# Changing a nanobody against Clostridium methionine synthase

The target is methionine synthase from Clostridium, possibly a single domain of it: MDIKISKKEVLRYLGYRNQILSHDMENLIDITIDEAYKLVKPRYVYRYFEILSKDINYLELKDTNVYMKGKDISVHLNGSKECYLMAVTLGVEIDKKIRYYEHSSLTKAMILDACATTAVESACDIVCSIIKNDLKKVGLTITRRYSPGYGDFDINIQREILNLVDAEKLIGLTITRNNILIPRKSVTAVVGVIDEKLDYKTFEKCKSCPNYSKCAYRKESDRCGS

The starting nanobody, numbered sequentially along its chain: QVQLQESGGGLVQPGGSLRLSCAASGLTFSGYDLSWYRQAPGKERELVATTTGVYGKTQYADSVKGRFTISRDNAKNTVSLQMNSLKPEDTAVYYCNLLDRYTSDKENYWGQGTQVTVSS

Co-folded model of the target and the binder:
């Protein structure tokens, strides 16, 4: 899995906009990106589900007794009769190193954390591309991915996603009683299956989202929850 | 533990037919890619037929198109290969394969194989 840790995205997560960086800070960021590449062990799983029923506030996954609760996820998947649940992790080693730096060098901890966030989003983009490429063969595509805890999408569904995709057994990803993912640099998400010609409408839905201007995970030209 | 068991091999005359079957235990077939491979003596294992898990798309090796048909029964956890108009060059050990390509490790499961011999 060939993830990319873009320096531009690392700087964005660090809050840099066009500030001039010292040579020492530039070098530290470059070294920490190289360290992040050595620490990450990206793993993923995704599983197909049929959407049995839809309501304004609920979606039922066929044969699971699982309901995805929230108006935002219901609107997001309105054009979908099928979906994929996905889980992605970078493994434990990068989490351990971030914690180590929190006690020895706060600046390195912040940079490595931004690298890890960039890396896990890159891994998620790759998983979505794999799904999209398979669906293209049958005239289908995907919505933007949507994670529990965004909008009114119930965070408690995250545990059900992990169980449904068998994430603990397959990728070593689990969750605490307080809904904290272990490893921490991990993502759960839903993507809807849609007709290929509807892809442009997914972008329009992002623009109408009440969180559009404040979305921490939205890149400049990107999708909700990516 | 996932286990695959092939059956239905044997000796058949040229032009004859056989139906191979593969049963799985330890998982549910739905959503996985299922394939038949074969290996003749002194040759590498080659793909014969595949059926995808979600949308059921089938693909066949050129040498068997029109003669072989792959089918799956998710309720019984079986995949079958109907082999018609058999030729001596179809003589091989046939293997059932299950691929979980929906995880980063892309786990493969193989059966032990069943011998097919096409001879006068």
């Amino acid at each position: 899995m060939d993830i990319k840790i873009s320096k531009k995205e690392v700087l964005r997560y660090l809050g840099y906009r066009n500030q001039i960086l010292s040579h020492d800070m530039e070098n530290l960021i470059d070294i920490t990106i190289d360290e992040a590449y050595k620490l990450v062990k990206p793993r993923y799983v995704y599983r197909y589900f049929e959407i049995l029923s839809k309501d304004i506030n609920y979606l039922e996954l066929k044969d699971t007794n699982v309901y995805m609760k929230g108006k935002d996820i219901s609107v997001h998947l309105n054009g979908s009769k099928e979906c994929y649940l996905m889980a992605v992790t970078l493994g434990v080693e990068i989490d351990k190193k971030i914690r180590y730096y929190e006690h020895s060098s706060l600046t390195k901890a912040m940079i490595l954390d931004a690298c890890a966030t960039t890396a896990v989003e890159s891994a998620c983009d790759i998983v979505c591309s794999i799904i999209k490429n398979d669906l293209k063969k049958v005239g289908l595509t995907i919505t933007r991915r949507y994670s529990p805890g965004y909008g009114d999408f119930d965070i408690n569904i995250q545990r059900e996603i992990l169980n449904l995709v068998d994430a603990e057994k397959l990728i070593g990803l689990t969750i605490t009683r307080n809904n904290i993912l272990i490893p921490r640099k991990s993502v759960t998400a839903v993507v809807g299956v849609i007709d290929e010609k509807l892809d442009y409408k997914t972008f329009e839905k992002c623009k109408s989202c009440p969180n559009y201007s404040k979305c921490a995970y939205r890149k400049e030209s990107d999708r909700c929850g990516s | 533990q996932v286990q695959l068991q092939e059956s239905g091999g044997g000796l058949v005359q040229p032009g004859g037919s056989l139906r191979l079957s593969c049963a799985a235990s330890g998982l549910t077939f739905s959503g996985y890619d299922l394939s038949w491979y074969r290996q003749a003596p002194g040759k590498e294992r080659e793909l014969v037929a595949t059926t995808t898990g979600v949308y059921g798309k089938t693909q066949y090796a050129d040498s068997v198109k029109g003669r072989f048909t792959i089918s799956r029964d998710n309720a019984k956890n079986t995949v079958s290969l109907q082999m018609n108009s058999l030729k001596p060059e179809d003589t091989a050990v046939y293997y059932c394969n299950l691929l979980d390509r929906y995880t980063s490790d892309k786990e493969n499961y193989w059966g032990q194989g069943t011998q097919v011999t096409v001879s006068s």

All structures and binding effects here are predicted by computation, not measured.

## G31→F + T103→V

What do two more hydrophobic side chains, in CDR1 and CDR3, do to the starting design?

Predicted binding is improved, and this candidate becomes the current lead. Binder G31 has no stable partner, whereas F31 rests against target R47. Binder V103 gives up threonine's hydrogen bond to the target Y44 backbone, keeps contact with V45 and reaches L170. Added nonpolar contact may explain the gain, though neither change is tested alone.

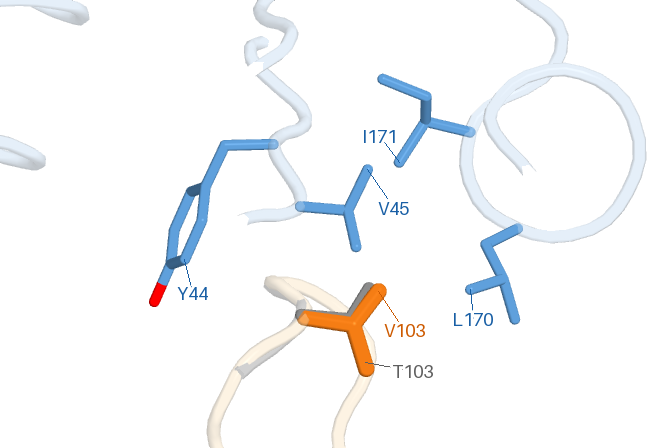
T103→V, with the old side chain gray, the new one orange and target Y44, V45, L170 and I171 blue. Here and below, any dashes link polar atoms that lie close in one sampled model; some don't hold up in repeat predictions, and the text doesn't count them.

## S104→F

How does phenylalanine fare in place of this CDR3 serine?

Predicted binding is much weaker. Binder S104 lies against target R43 and Y44 and hydrogen-bonds to the Y44 backbone through both its main chain and its hydroxyl. With F104, the nanobody cannot be placed reliably, perhaps because the hydroxyl is gone or the ring is too bulky.

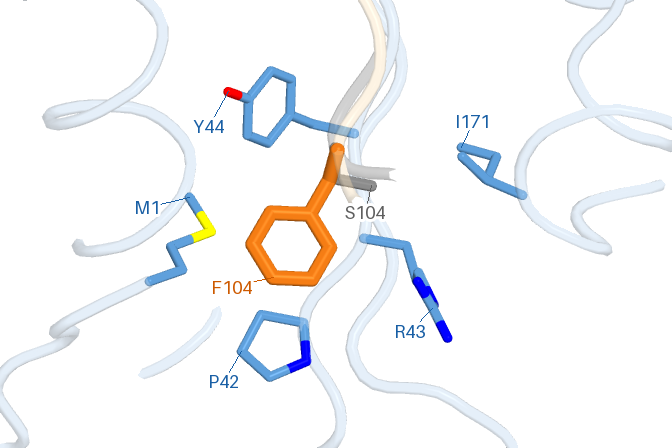
S104→F beside target P42, R43, Y44 and I171.

## V54→L + V103→Y

What if two of the binder's valines grow larger?

The modelled interface deteriorates sharply. In the current lead, V54 touches target Y48, and V103 sits against target V45 and L170. The candidate has no dependable bound arrangement. Crowding is plausible, but either change could be responsible.

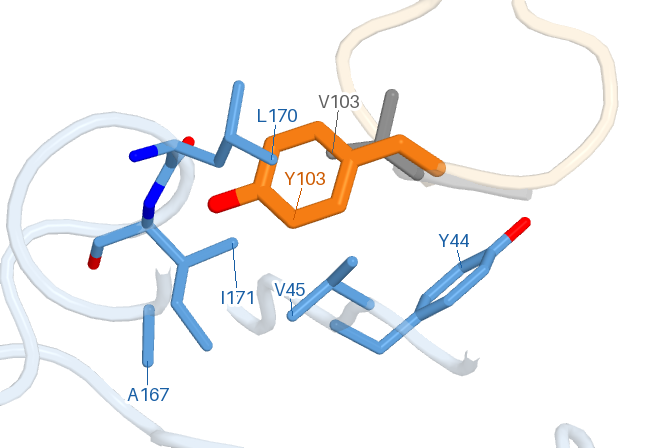
V103→Y, laid onto the earlier pose, near target Y44, V45, L170 and I171.

## F31→R + L99→F + E107→R

How does the nanobody respond to two arginines and a new ring?

Predicted binding is greatly reduced. Beforehand, binder F31 lies against target R47, binder L99 has no lasting contact and binder E107 only grazes target L170. R31 might repel the target's R47, but the new complex is too uncertain to single out a cause.

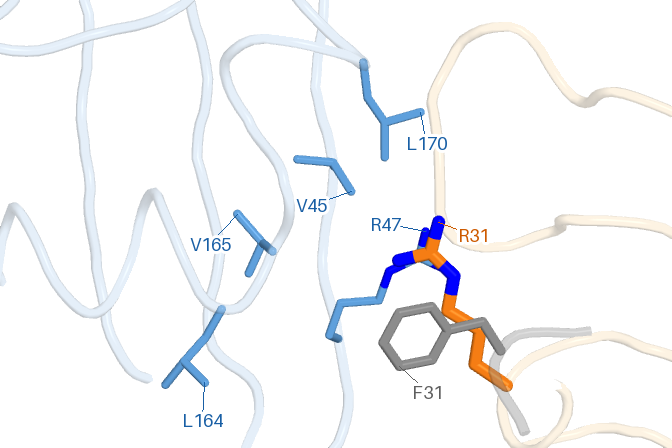
F31→R, overlaid on the earlier pose, with target V45, R47, L164 and L170.

## Y102→N + V103→T + S104→A

What comes of changing three consecutive CDR3 residues?

Predicted binding is far weaker. In the current lead, this stretch runs along target residues R43 to Y46, pairing backbones with Y44 and Y46. The changes remove a ring, make a nonpolar position polar and delete a hydrogen-bonding hydroxyl. No clear placement emerges, suggesting that the pairing needs side-chain support.

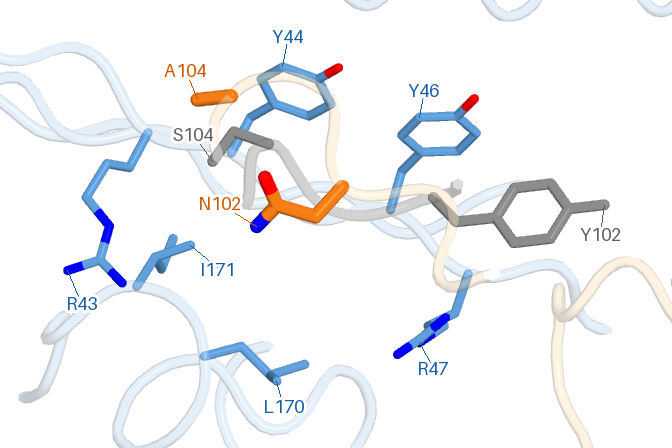
Y102→N + S104→A, laid onto the earlier pose, along target R43, Y44, Y46 and R47.

## V103→A + S104→D

What happens with a smaller side chain at 103 and an acid at 104?

The modelled interface deteriorates severely. Alanine lacks the branches with which binder V103 meets target V45 and L170, while aspartate puts a charge where serine bonds to the target Y44 backbone. Either could matter, and the new contacts cannot be determined with confidence.

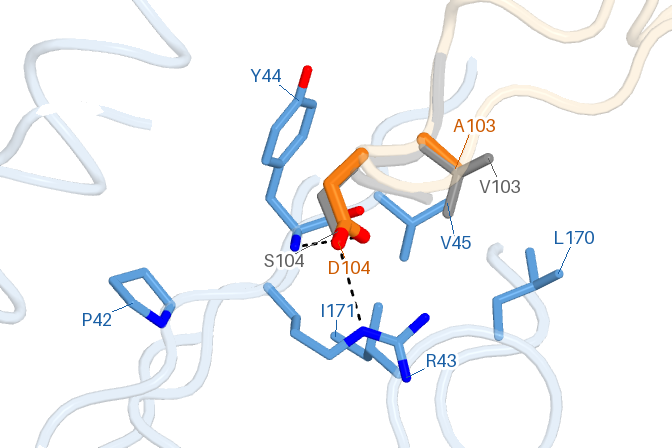
V103→A + S104→D among target R43, Y44, V45 and L170.

## S104→D + D105→Q

And if the negative charge moves from binder position 105 to 104?

Predicted binding is reduced. D104 keeps serine's contacts and takes over the salt bridge to target R43, which binder Q105 now touches and hydrogen-bonds to. These contacts do not explain the loss. Since D104 can hold a defined position here, V103→A may have contributed to the previous candidate's larger drop.

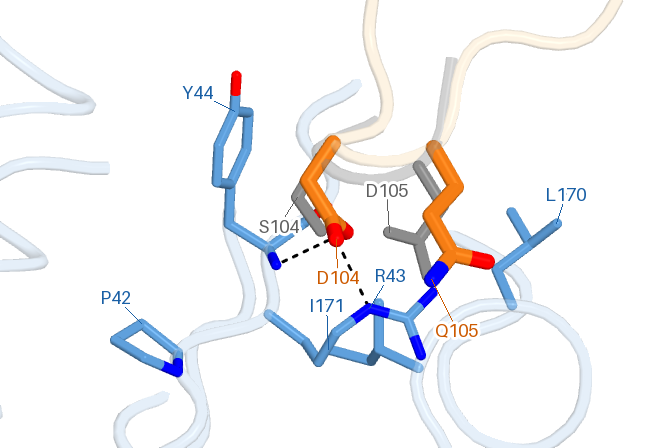
S104→D + D105→Q near target P42, R43 and Y44.

## V103→F

What does an aromatic ring at 103 do on its own?

It leaves predicted binding much weaker. Binder V103 fits against target V45 and L170, but F103 yields no trustworthy complex. Both are hydrophobic, so size or shape is the likely problem, as it may be for the earlier tyrosine.

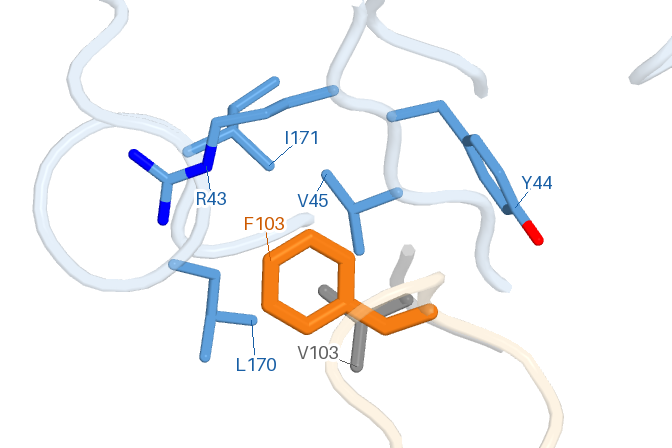
V103→F, overlaid on the earlier pose, with target Y44, V45, L170 and I171.

## F31→G + V54→P + V103→T

What follows from undoing the first two changes and adding a CDR2 proline?

The modelled interface deteriorates. Binder G31 loses the contact with target R47, and binder T103 regains its hydrogen bond to target Y44 but no longer reaches L170. Binder P54 touches target Y48 as valine does. The reversals could account for the decline, although proline's rigidity may contribute.

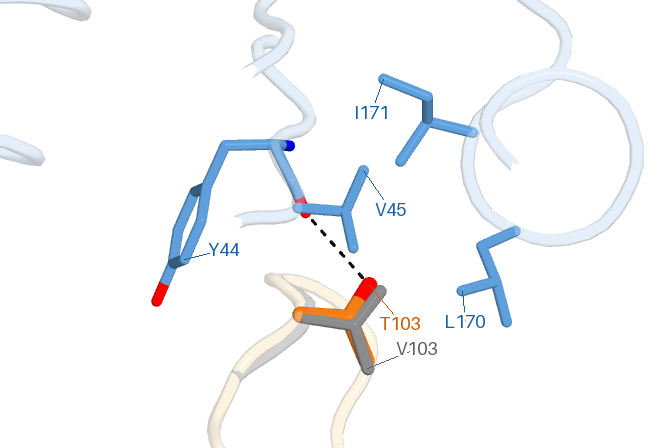
V103→T beside target Y44, V45, L170 and I171.

## F31→E

How does glutamate compare with phenylalanine in CDR1?

Predicted binding is weaker. Binder E31 still lies against target R47 and adds a salt bridge to it, so the contacts alone do not explain the result. The ion pair may not repay the cost of stripping water from the charges.

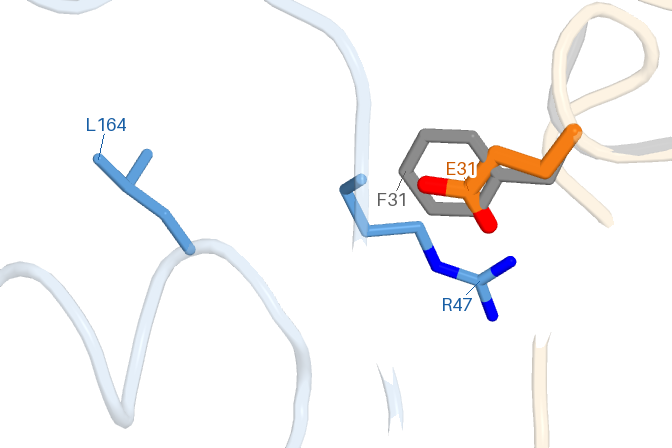
F31→E with target R47 and L164.

## K57→R + R101→K + Y102→W

What is the effect of three conservative changes together?

They reduce predicted binding. Binder R57 settles against target K137 and V138, which lysine only brushes, and binder K101 retains the salt bridge to target D134. Binder W102 keeps the backbone bond to target Y46 and spreads onto R47 and Y48. However, binder V103 loses target L170, hinting at a loop shift that outweighs the added contact.

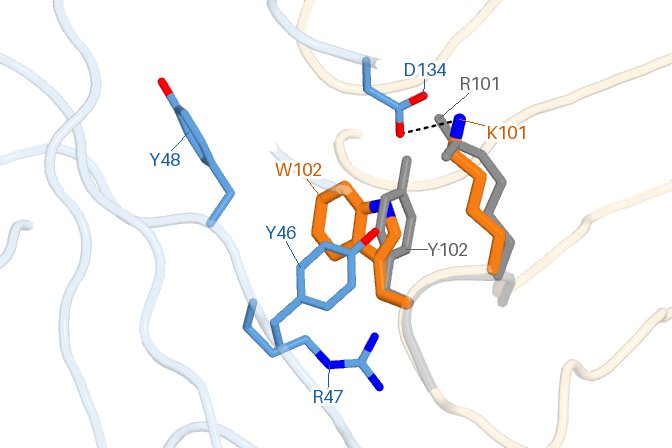
R101→K + Y102→W near target Y46, R47, Y48 and D134.

## V103→S

What about a small polar residue at 103?

Predicted binding is sharply reduced. Serine lacks the nonpolar surface that binder V103 offers target V45 and L170, and the nanobody's placement becomes uncertain. Together with V103→F, this suggests a site that prefers a medium-sized hydrophobic group.

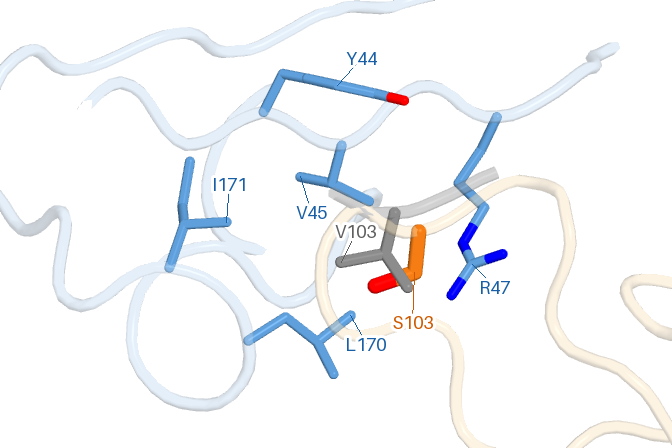
V103→S, laid onto the earlier pose, among target Y44, V45, L170 and I171.

## D100→W

How does tryptophan fare in place of this CDR3 aspartate?

The modelled interface deteriorates greatly. Binder D100 forms a salt bridge with target R47 that tryptophan cannot make, and the candidate has no well-defined bound position. Lost charge, added bulk or both could be the cause.

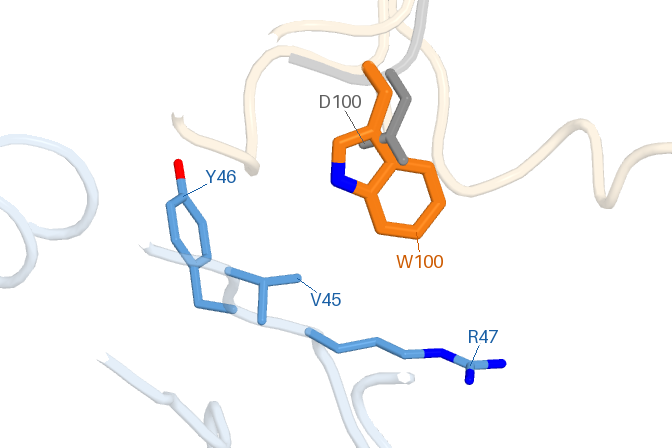
D100→W beside target V45, Y46 and R47.

## R101→L + S104→R

What if CDR3 loses one arginine and gains another?

Predicted binding is far weaker. Binder L101 cannot keep the salt bridge to target D134, while R104 replaces the binder's compact serine with a long positive side chain near target R43. Both look unfavorable, but there is no reliable structure to separate their effects.

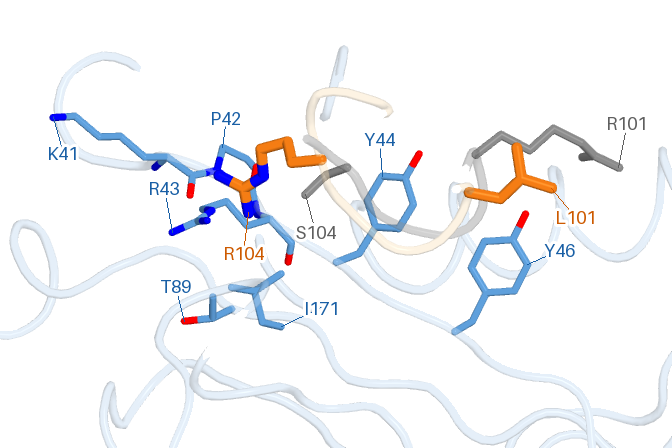
R101→L + S104→R, overlaid on the earlier pose, with target K41, R43, Y44 and Y46.

## Y55→R

What does arginine do in place of this CDR2 tyrosine?

Predicted binding is stronger, and the change joins F31 and V103 in the current lead. Binder Y55 hydrogen-bonds to target E82 and lies against E82, L135 and L140. R55 instead forms a salt bridge with E82 and leans on target Y48. Pairing the acid with a full positive charge probably underlies the gain.

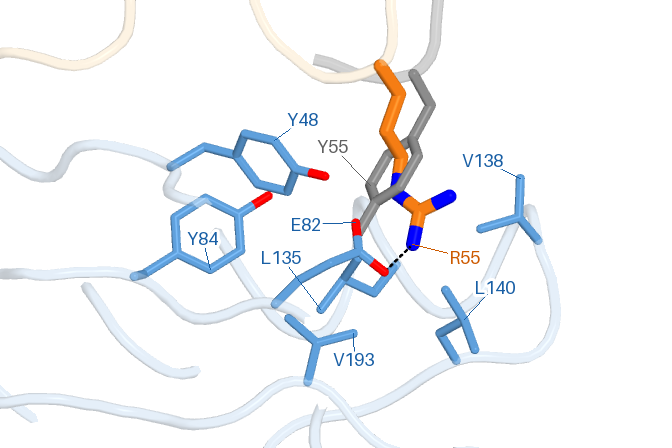
Y55→R among target Y48, E82, L135, V138 and L140.

## F31→G + T52→S + E107→R

What results from one change in each CDR?

The modelled interface improves, and all three changes enter the current lead. Binder G31 only skims target Y48, but binder Y32 takes over phenylalanine's contact with target R47 and hydrogen-bonds to it. Binder position 52 has no stable target partner before or after, and R107 touches target L170 as E107 does in the previous lead.

Elsewhere, binder V54 gains target L135, while binder V103 loses target L170 and binder D105 loses its salt bridge to target R43. Removing the ring may make room for Y32, but no single change can be credited.

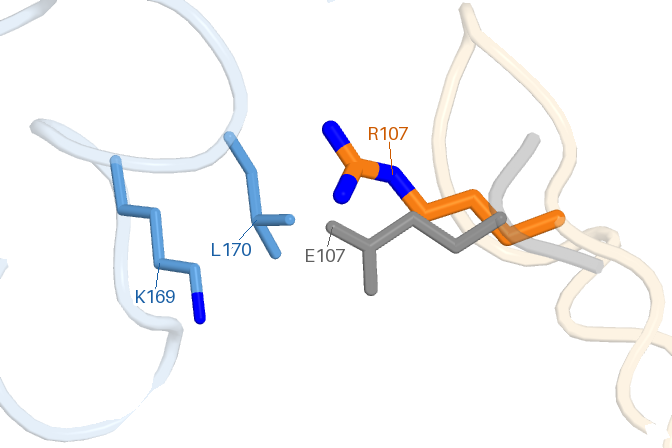
E107→R beside target K169 and L170.

## The final design

The last candidate is the best overall, carrying T52→S + Y55→R + T103→V + E107→R, with position 31 back at glycine. Its predicted binding is much stronger than the starting design's, and its interface is modelled with confidence.

Final sequence: QVQLQESGGGLVQPGGSLRLSCAASGLTFSGYDLSWYRQAPGKERELVATTSGVRGKTQYADSVKGRFTISRDNAKNTVSLQMNSLKPEDTAVYYCNLLDRYVSDKRNYWGQGTQVTVSS

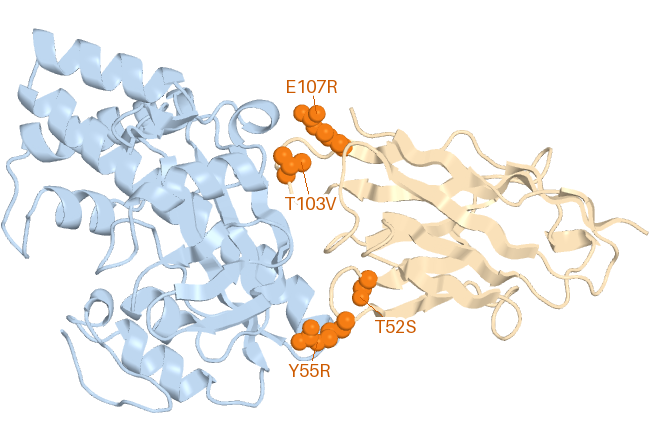
The whole final complex, with the target pale blue, the binder pale orange and side chains that differ from the start as orange spheres.

## What does this target want from a binder?

The predictions favor a CDR3 that pairs with a target strand, joining the backbones of binder Y102 and S104 to target Y46 and Y44. Between them, they favor valine at 103, against target V45. Phenylalanine or serine there greatly reduces predicted binding. Position 104 appears to need a small polar side chain, since every candidate replacing its serine fares worse, although only phenylalanine is tested alone.

Around this core, the predictions favor complementary charges: binder R55 with target E82, binder D100 with target R47, and binder R101 with target D134. Further support comes from binder Y32 against target R47, binder V54 against target Y48 and L135, and binder R107 against target L170. In the final model, binder R55 also touches target V138 and L140, and binder K57 meets V138.

The predictions argue against bulky rings at 100, 103 and 104, and against assuming that every new salt bridge helps, as E31 shows. They also depend on context: F31→G and E107→R each appear in both a losing candidate and the final design.